# Fitting a two-helix minibinder to a DUF3168 protein

A tyrosine sits on one of this target's strands, with an arginine two places along on either side. It offers a binder a ring to pack against and a hydroxyl to hydrogen-bond with, in positively charged surroundings. The target is a DUF3168 domain-containing protein from Anaerolineae, possibly just one domain of it, and the binder has 77 residues. Every structure and every shift in binding described here is computed, and none has been checked by measurement.

Target: MADFRIGTSQANMTNIELLTVPLPVPRSIFREYAEIVTAASGRAYGRGLPVCKWTFAILTYAQRQQLKSYCAGLSAVVYIRTLANDDQYYNYRAIMHWPIEEERDPSKRRDRLEFEIEFTHLEKL

Starting binder: SSPESEEERRRRREERERRLLRQLDEADAGYFRKVTEIHEKVESGELSEEEGERKLEEAERAWKAEVEPLIRELAAD

A model of the two together, with the target as the first chain:
Amino acid sequence: MADFRIGTSQANMTNIELLTVPLPVPRSIFREYAEIVTAASGRAYGRGLPVCKWTFAILTYAQRQQLKSYCAGLSAVVYIRTLANDDQYYNYRAIMHWPIEEERDPSKRRDRLEFEIEFTHLEKL
Amino acid sequence: SSPESEEERRRRREERERRLLRQLDEADAGYFRKVTEIHEKVESGELSEEEGERKLEEAERAWKAEVEPLIRELAAD
């Protein structure tokens, strides 16, 4: 069962499907390391804090505004629960980045398509 | 509130956020360069695997100590 959550604090994290304007279950990607550093030998090493991305195939404008309420500016510090690479959900403090561009549905112009939210600097709680 | 006043506050908040995010990117880049250097020294034999691990842990702790205040300042807004 999906258990994606978001909140402005650890105490008020809410399952995104249970928000006032419920969000759909996103597709998610989890990168255990923010960066792959390459040594002179060509060997690659993962380093940095985890990054995750939530992708919503379609968001209505109301759903977009629900999500925007967590990110008033270009970014915001939020608390999320997301799926990690061991197929388990964990809680993180994260920096949420609002997308630079938003693709709109040609027919329902207020709907957003393939809406991606990136979270960086994940710190496990 | 006046439209100019609110626009000016939003603009300042965005400028502050951009500055903090830039400082964060710079801290990350510096950390990644240090990590690359440590791995190269282990691979060349200048450092043992144990010495490399300790230096990586020290670099990570220093990096997190540098980054945490930036994240807290970003959160305060």

The binder's first helix runs past the target's L74, H121, R47 and Y45, while its second meets L49, V77, R93 and I95. Each design mutates the current lead, meaning the best binder so far, and is compared with it.

## L21Y and D28S

Suppose the starting binder acquires L21Y and D28S: which way does binding move?

Result: Sharply downward, most likely. On the first helix, L21 grazes the target's S75 and H97, and D28 hydrogen-bonds to its H121. The variant has no reliable pose. Tyrosine may crowd the site, or serine may fall short of the histidine.

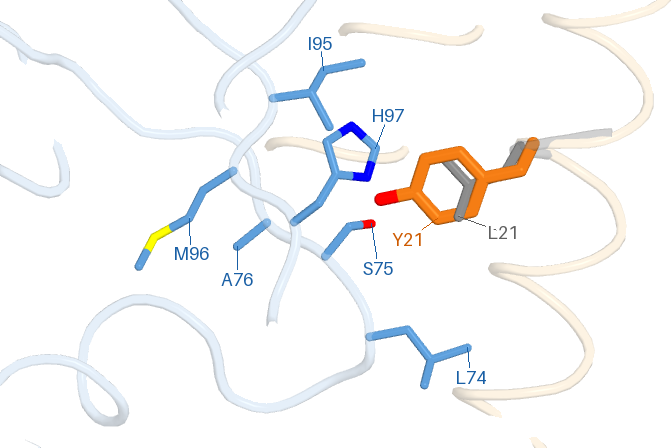
L21Y overlaid on the earlier pose near the target's S75 and H97, with the old side chain gray, the new one orange and target residues blue. In every panel, a dashed line is a polar contact in that particular model; a bond that most other predictions lack is treated as absent in the text.

## F32N

Is F32N likely to strengthen binding?

Result: No, it probably weakens it greatly. F32, on the first helix, lies against the target's E35, V37, R47 and G48. With a small polar asparagine there, the binder finds no convincing placement, suggesting that this version depends on the ring's broad contact.

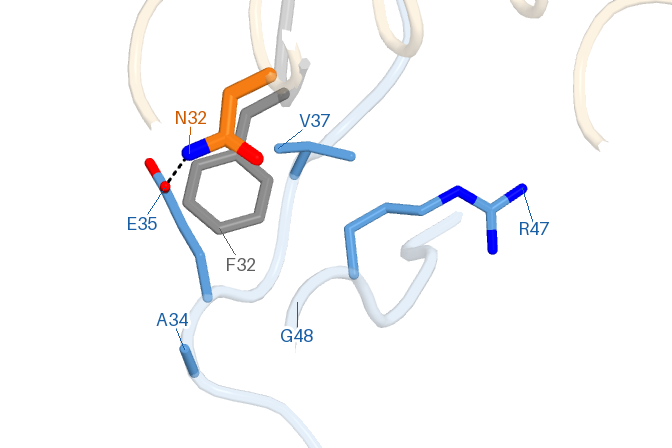
F32N beside the target's E35, V37, R47 and G48.

## V35I, K64R and E68L

If the binder carried V35I, K64R and E68L, would it bind more strongly?

Result: No, it is predicted to bind far more weakly. V35 rests on the target's R47. On the second helix, K64 brushes the target's L49 and E123, and E68 forms a salt bridge with its R93. Leucine cannot keep that bridge, though any of the mutations could be why the pose becomes uncertain.

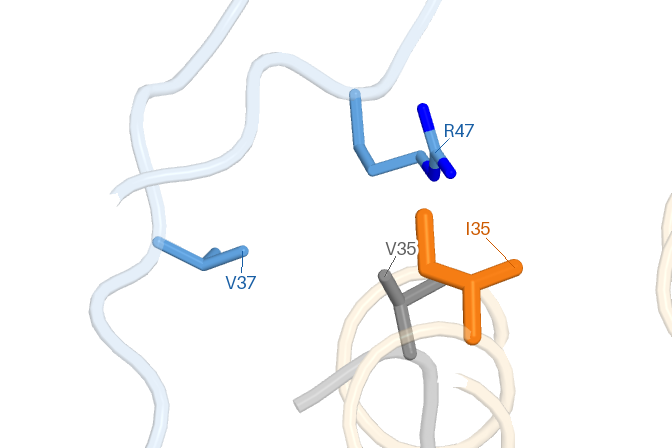
V35I near the target's V37 and R47.

## Y31N and T36D

Should the binder acquire Y31N and T36D, where does binding go?

Result: Steeply upward, most likely. On the first helix, Y31 only skims the target's R47 and G48, and T36 its V37 and T38. N31 makes no lasting contact, but D36 packs against and hydrogen-bonds to the target's Y45 and forms a salt bridge with its R47. The binder's E49 also pairs with the target's R43.

An acid suits this tyrosine and arginine, so D36 is a plausible cause, although it is not tested alone. Both mutations enter the current lead.

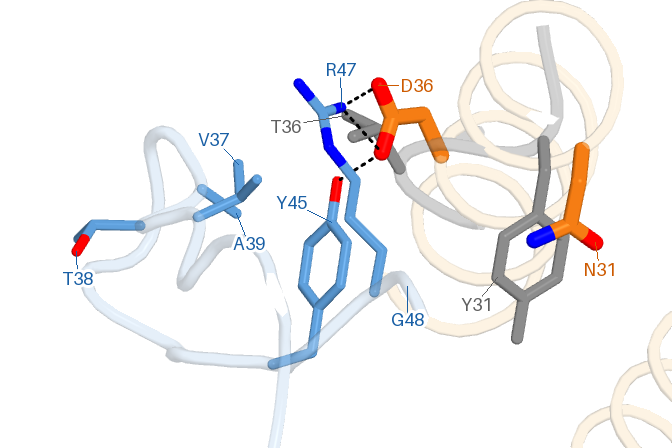
T36D and Y31N with the target's Y45, R47 and G48.

## E43D

Is E43D likely to tighten binding?

Result: No, it is probably neutral. E43, on the first helix, hydrogen-bonds to the target's S41. The shorter aspartate keeps that bond and adds a salt bridge with the target's R43. Meanwhile the binder's L74 slips off the target's V77 and I95, perhaps offsetting the gain. The mutation is not kept.

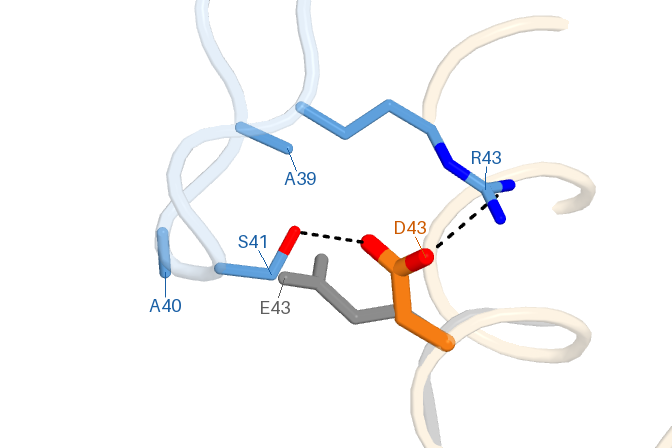
E43D beside the target's S41 and R43.

## F32V, E43P and E68A

With F32V, E43P and E68A, would binding get stronger?

Result: No, it is expected to weaken drastically, and no dependable pose emerges. The mutations remove the ring lying on the target's R47 and G48, the acid bonded to its S41 and the acid paired with its R93. Proline may also distort the first helix.

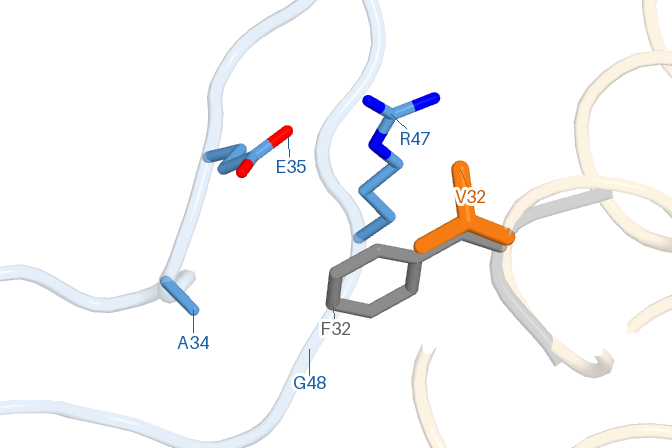
F32V overlaid on the earlier pose, near the target's R47 and G48.

## E68S

Imagine the current lead gains E68S: which way does binding shift?

Result: Downward, most likely. Short, uncharged serine loses the salt bridge to the target's R93 and finds no stable replacement. The binder's L74 also leaves the target's V77 and I95. This single mutation suggests that the acid helps hold the second helix in place.

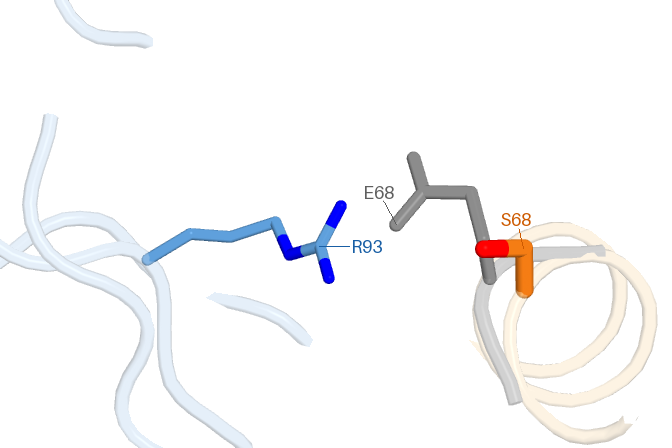
E68S and the target's R93.

## L24Y, D28N and V35A

Are L24Y, D28N and V35A likely to strengthen binding?

Result: No, they probably weaken it severely. In the current lead, L24 packs against the target's H121, D28 hydrogen-bonds to it, and V35 touches the target's Y45. The variant cannot be placed with confidence. Extra bulk, lost charge or lost packing could each be responsible.

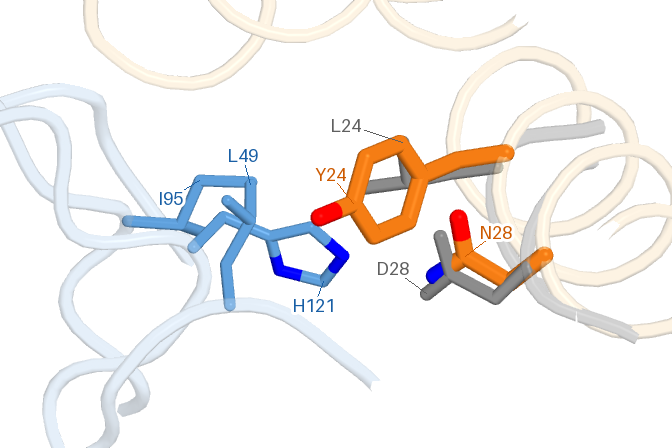
L24Y and D28N overlaid on the earlier pose, near the target's H121.

## E17D, F32W and K64E

If the binder carried E17D, F32W and K64E, would its grip improve?

Result: No, the prediction is much weaker binding, with an unresolved pose. E17 reaches the backbone of the target's L74, which aspartate may be too short to do. Tryptophan may crowd the target's R47 and G48, and E64 would put an acid near its E123.

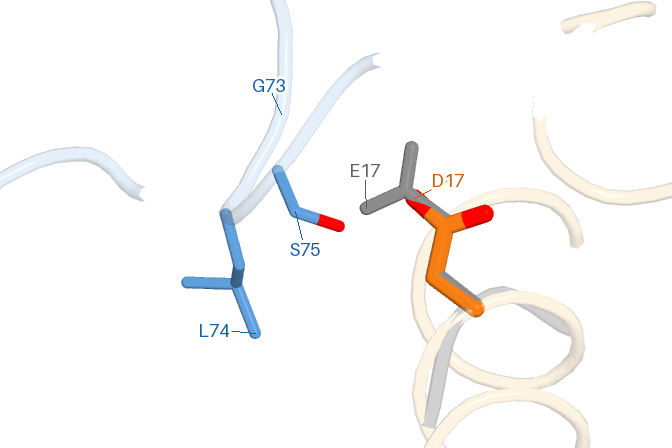
E17D overlaid on the earlier pose, beside the target's G73, L74 and S75.

## E43K

Suppose the current lead acquires E43K: where does binding head?

Result: Far downward, most likely, and no trustworthy pose remains. Lysine replaces the hydrogen-bond acceptor facing the target's S41 and brings positive charge near its R43. Since aspartate is tolerated here, the charge reversal is a reasonable explanation.

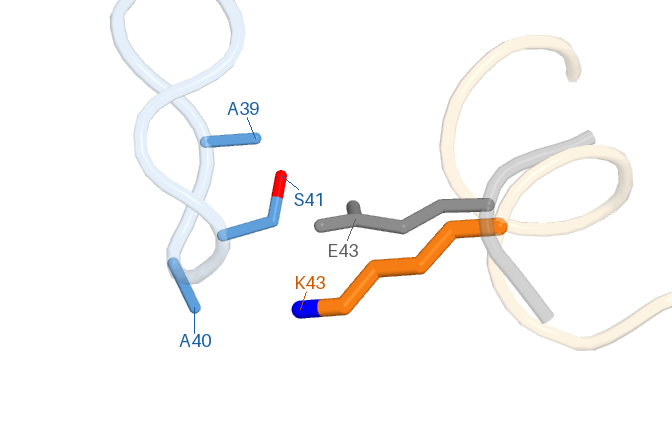
E43K overlaid on the earlier pose, near the target's A39, A40 and S41.

## H39L, I71E and L74Q

Are H39L, I71E and L74Q likely to help binding?

Result: No, they probably hurt it badly. H39 packs on the target's Y45, while the binder's I71 and L74 cover the target's V77 and I95 from the second helix. Polar side chains seem a poor match for that greasy patch, though H39L may share responsibility for the lack of a settled pose.

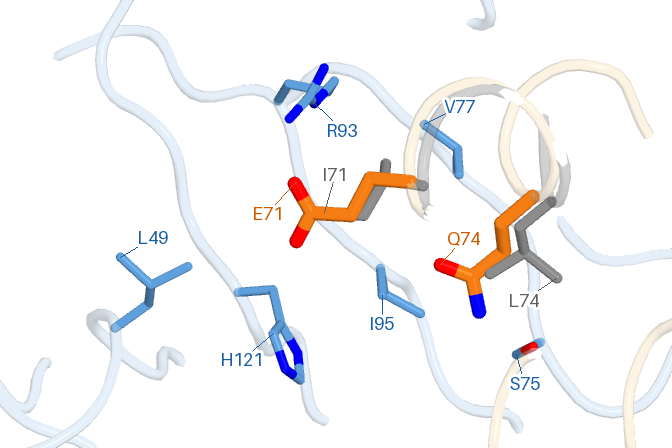
I71E and L74Q overlaid on the earlier pose, facing the target's V77, R93 and I95.

## D28A, E68S and L74V

Would a binder carrying D28A, E68S and L74V hold on more tightly?

Result: No, modelled binding is far weaker, with no clear docking position. The side chains meeting the target's H121, R93 and V77–I95 patch all shrink. E68S alone costs less, so the other two mutations probably add to the damage.

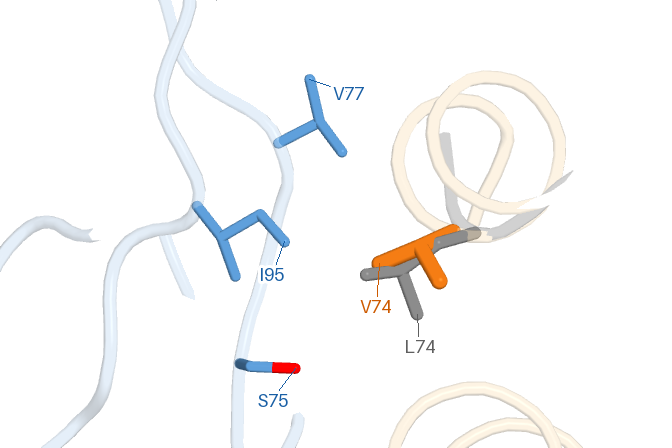
L74V overlaid on the earlier pose, near the target's V77 and I95.

## W63Y

Say the current lead acquires W63Y: which way does binding move?

Result: Upward, most likely. On the second helix, tyrosine packs against the target's G48 and L49 just as tryptophan does. The gains appear on the first helix, where D28, F32 and V35 pick up packing with the target's H121, E35 and R47, respectively. The smaller ring may let that helix settle closer. W63Y joins the current lead.

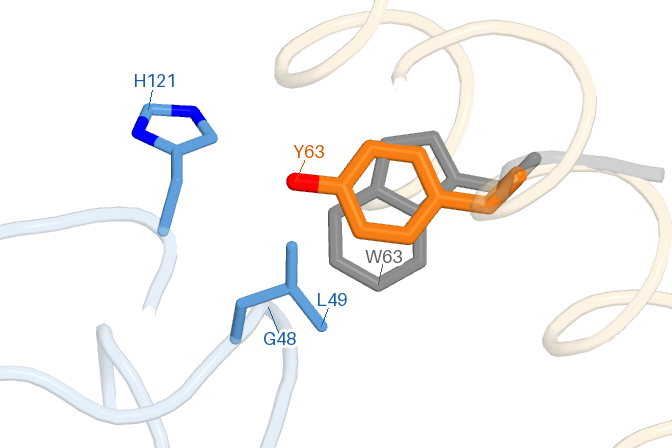
W63Y against the target's G48 and L49.

## E57A and E68S

Are E57A and E68S likely to strengthen binding?

Result: No, they probably weaken it. Position 57 stays off the target with either side chain. S68 escapes the like charge of the target's E123 but gives up the salt bridge to its R93, and the binder's L74 again loses its packing. As with E68S alone, the bridge appears worth keeping.

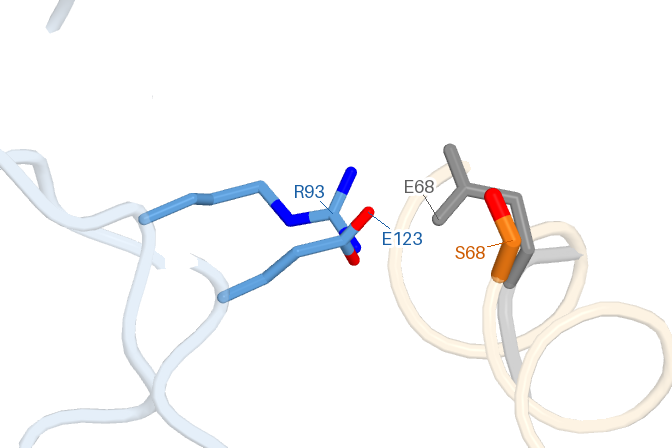
E68S near the target's R93 and E123.

## K41Q and E43D

If the binder carried K41Q and E43D, would binding get stronger?

Result: No, it is predicted to stay about the same. Neither K41 nor Q41 holds a contact with the target. D43 again keeps the bond to the target's S41 and pairs with its R43, so a new salt bridge need not mean a gain. Neither mutation is kept.

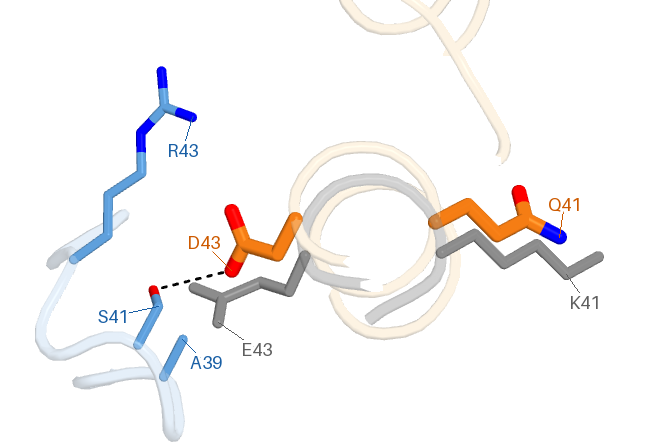
E43D and K41Q with the target's S41 and R43.

## N31Y and E43Q

Imagine the current lead takes on N31Y and E43Q: where does binding go?

Result: Sharply downward, most likely. The restored Y31 packs on the target's G48, which N31 only grazes, while the binder's Y63 loses that contact. Q43 drops the hydrogen bond to the target's S41 and merely brushes its R43. Competition between the rings or loss of the acid could explain the fall.

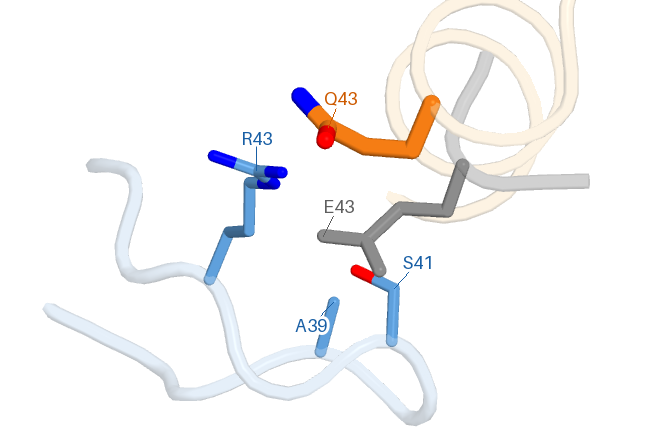
E43Q near the target's S41 and R43.

## E43D, V67I and R72T

Are E43D, V67I and R72T likely to strengthen binding?

Result: Yes, likely. D43 again engages the target's S41 and R43. On the second helix, I67 only skims the target's L49 and H121, as valine does, and T72 removes a positive charge from beside its R93. E43D is neutral in earlier designs, so relief of that repulsion is a plausible contributor, though it is not isolated. All three enter the current lead.

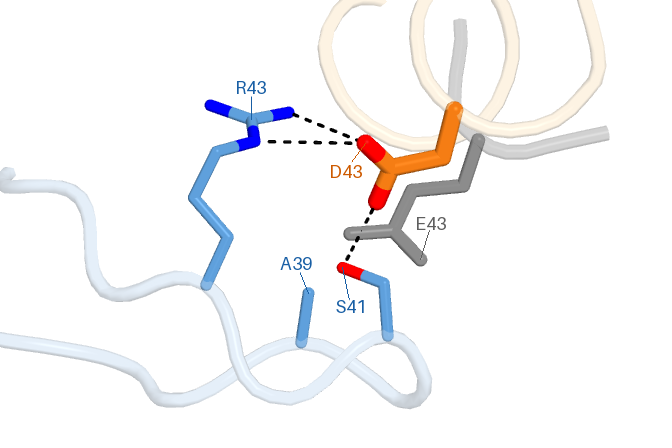
E43D with the target's A39, S41 and R43.

## E17L

If the binder carried E17L, would it bind more tightly?

Result: No, computed binding stays about level. E17 hydrogen-bonds to the backbone of the target's L74 and S75, whereas leucine packs against those residues and G73. One kind of contact seems to substitute for the other, and E17 stays.

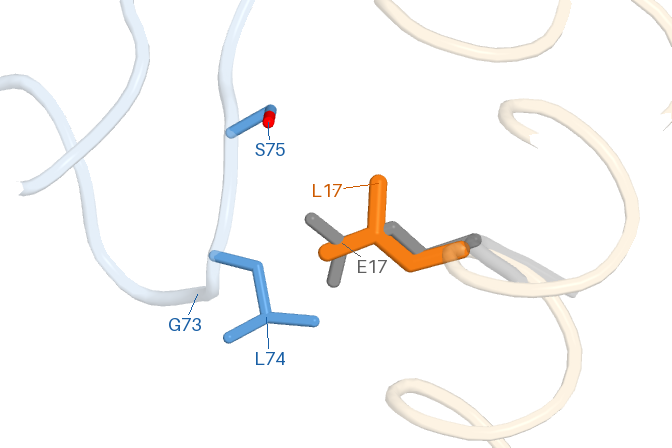
E17L beside the target's G73, L74 and S75.

## F32N and I71V

Suppose the current lead acquires F32N and I71V: which way does binding move?

Result: Probably nowhere. N32 keeps contact with the target's R47 but loses E35 and G48, while V71 covers the target's V77 and R93 as isoleucine does. F32N is very costly in the starting binder, so contacts gained since, perhaps those of D36, may make the ring less necessary. Neither mutation is kept.

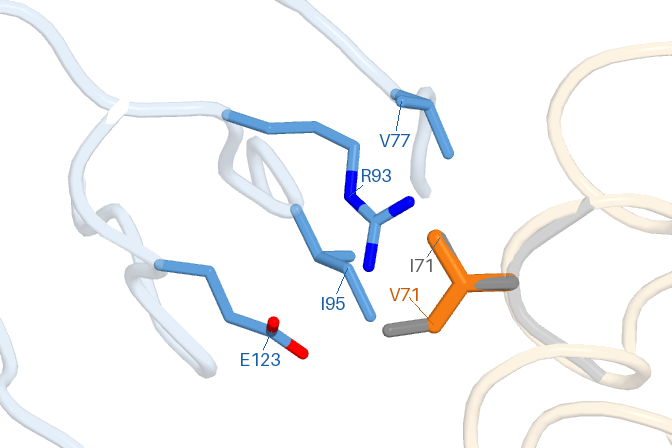
I71V near the target's V77, R93 and I95.

## What this target wants

The best design carries Y31N, T36D, E43D, W63Y, V67I and R72T. It has a confidently modelled interface and is predicted to bind far better than the start.

Final binder: SSPESEEERRRRREERERRLLRQLDEADAGNFRKVDEIHEKVDSGELSEEEGERKLEEAERAYKAEIEPLITELAAD

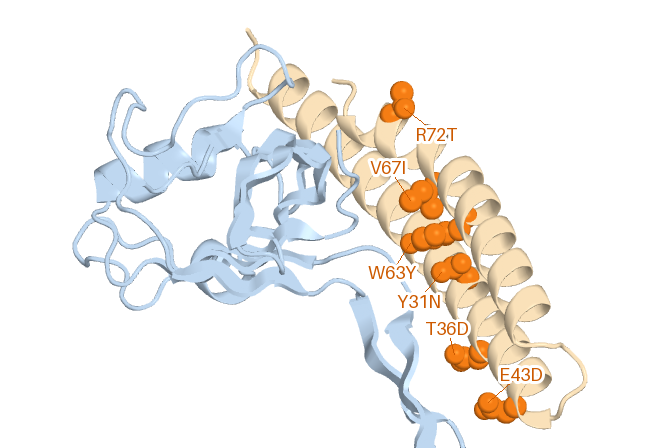
The final complex, with the target pale blue, the binder pale orange and side chains that differ from the start as orange spheres.

The predictions favor acids facing the target's arginines: binder D36 at Y45 and R47, aspartate or glutamate at position 43 by S41 and R43, and E68 at R93. They disfavor lysine at 43 and serine at 68, and hint that position 72 is better without a positive charge.

For packing, they favor tyrosine over tryptophan at binder position 63, against the target's L49, and nonpolar side chains at 71 and 74, over the target's V77–I95 patch. The binder's L24 and D28 at the target's H121, and its V35 and H39 at Y45, look worth preserving, though they are only changed alongside other mutations. Position 17 accepts glutamate or leucine. Phenylalanine is the safer choice at 32, where asparagine is tolerated only in a design whose other contacts have already improved.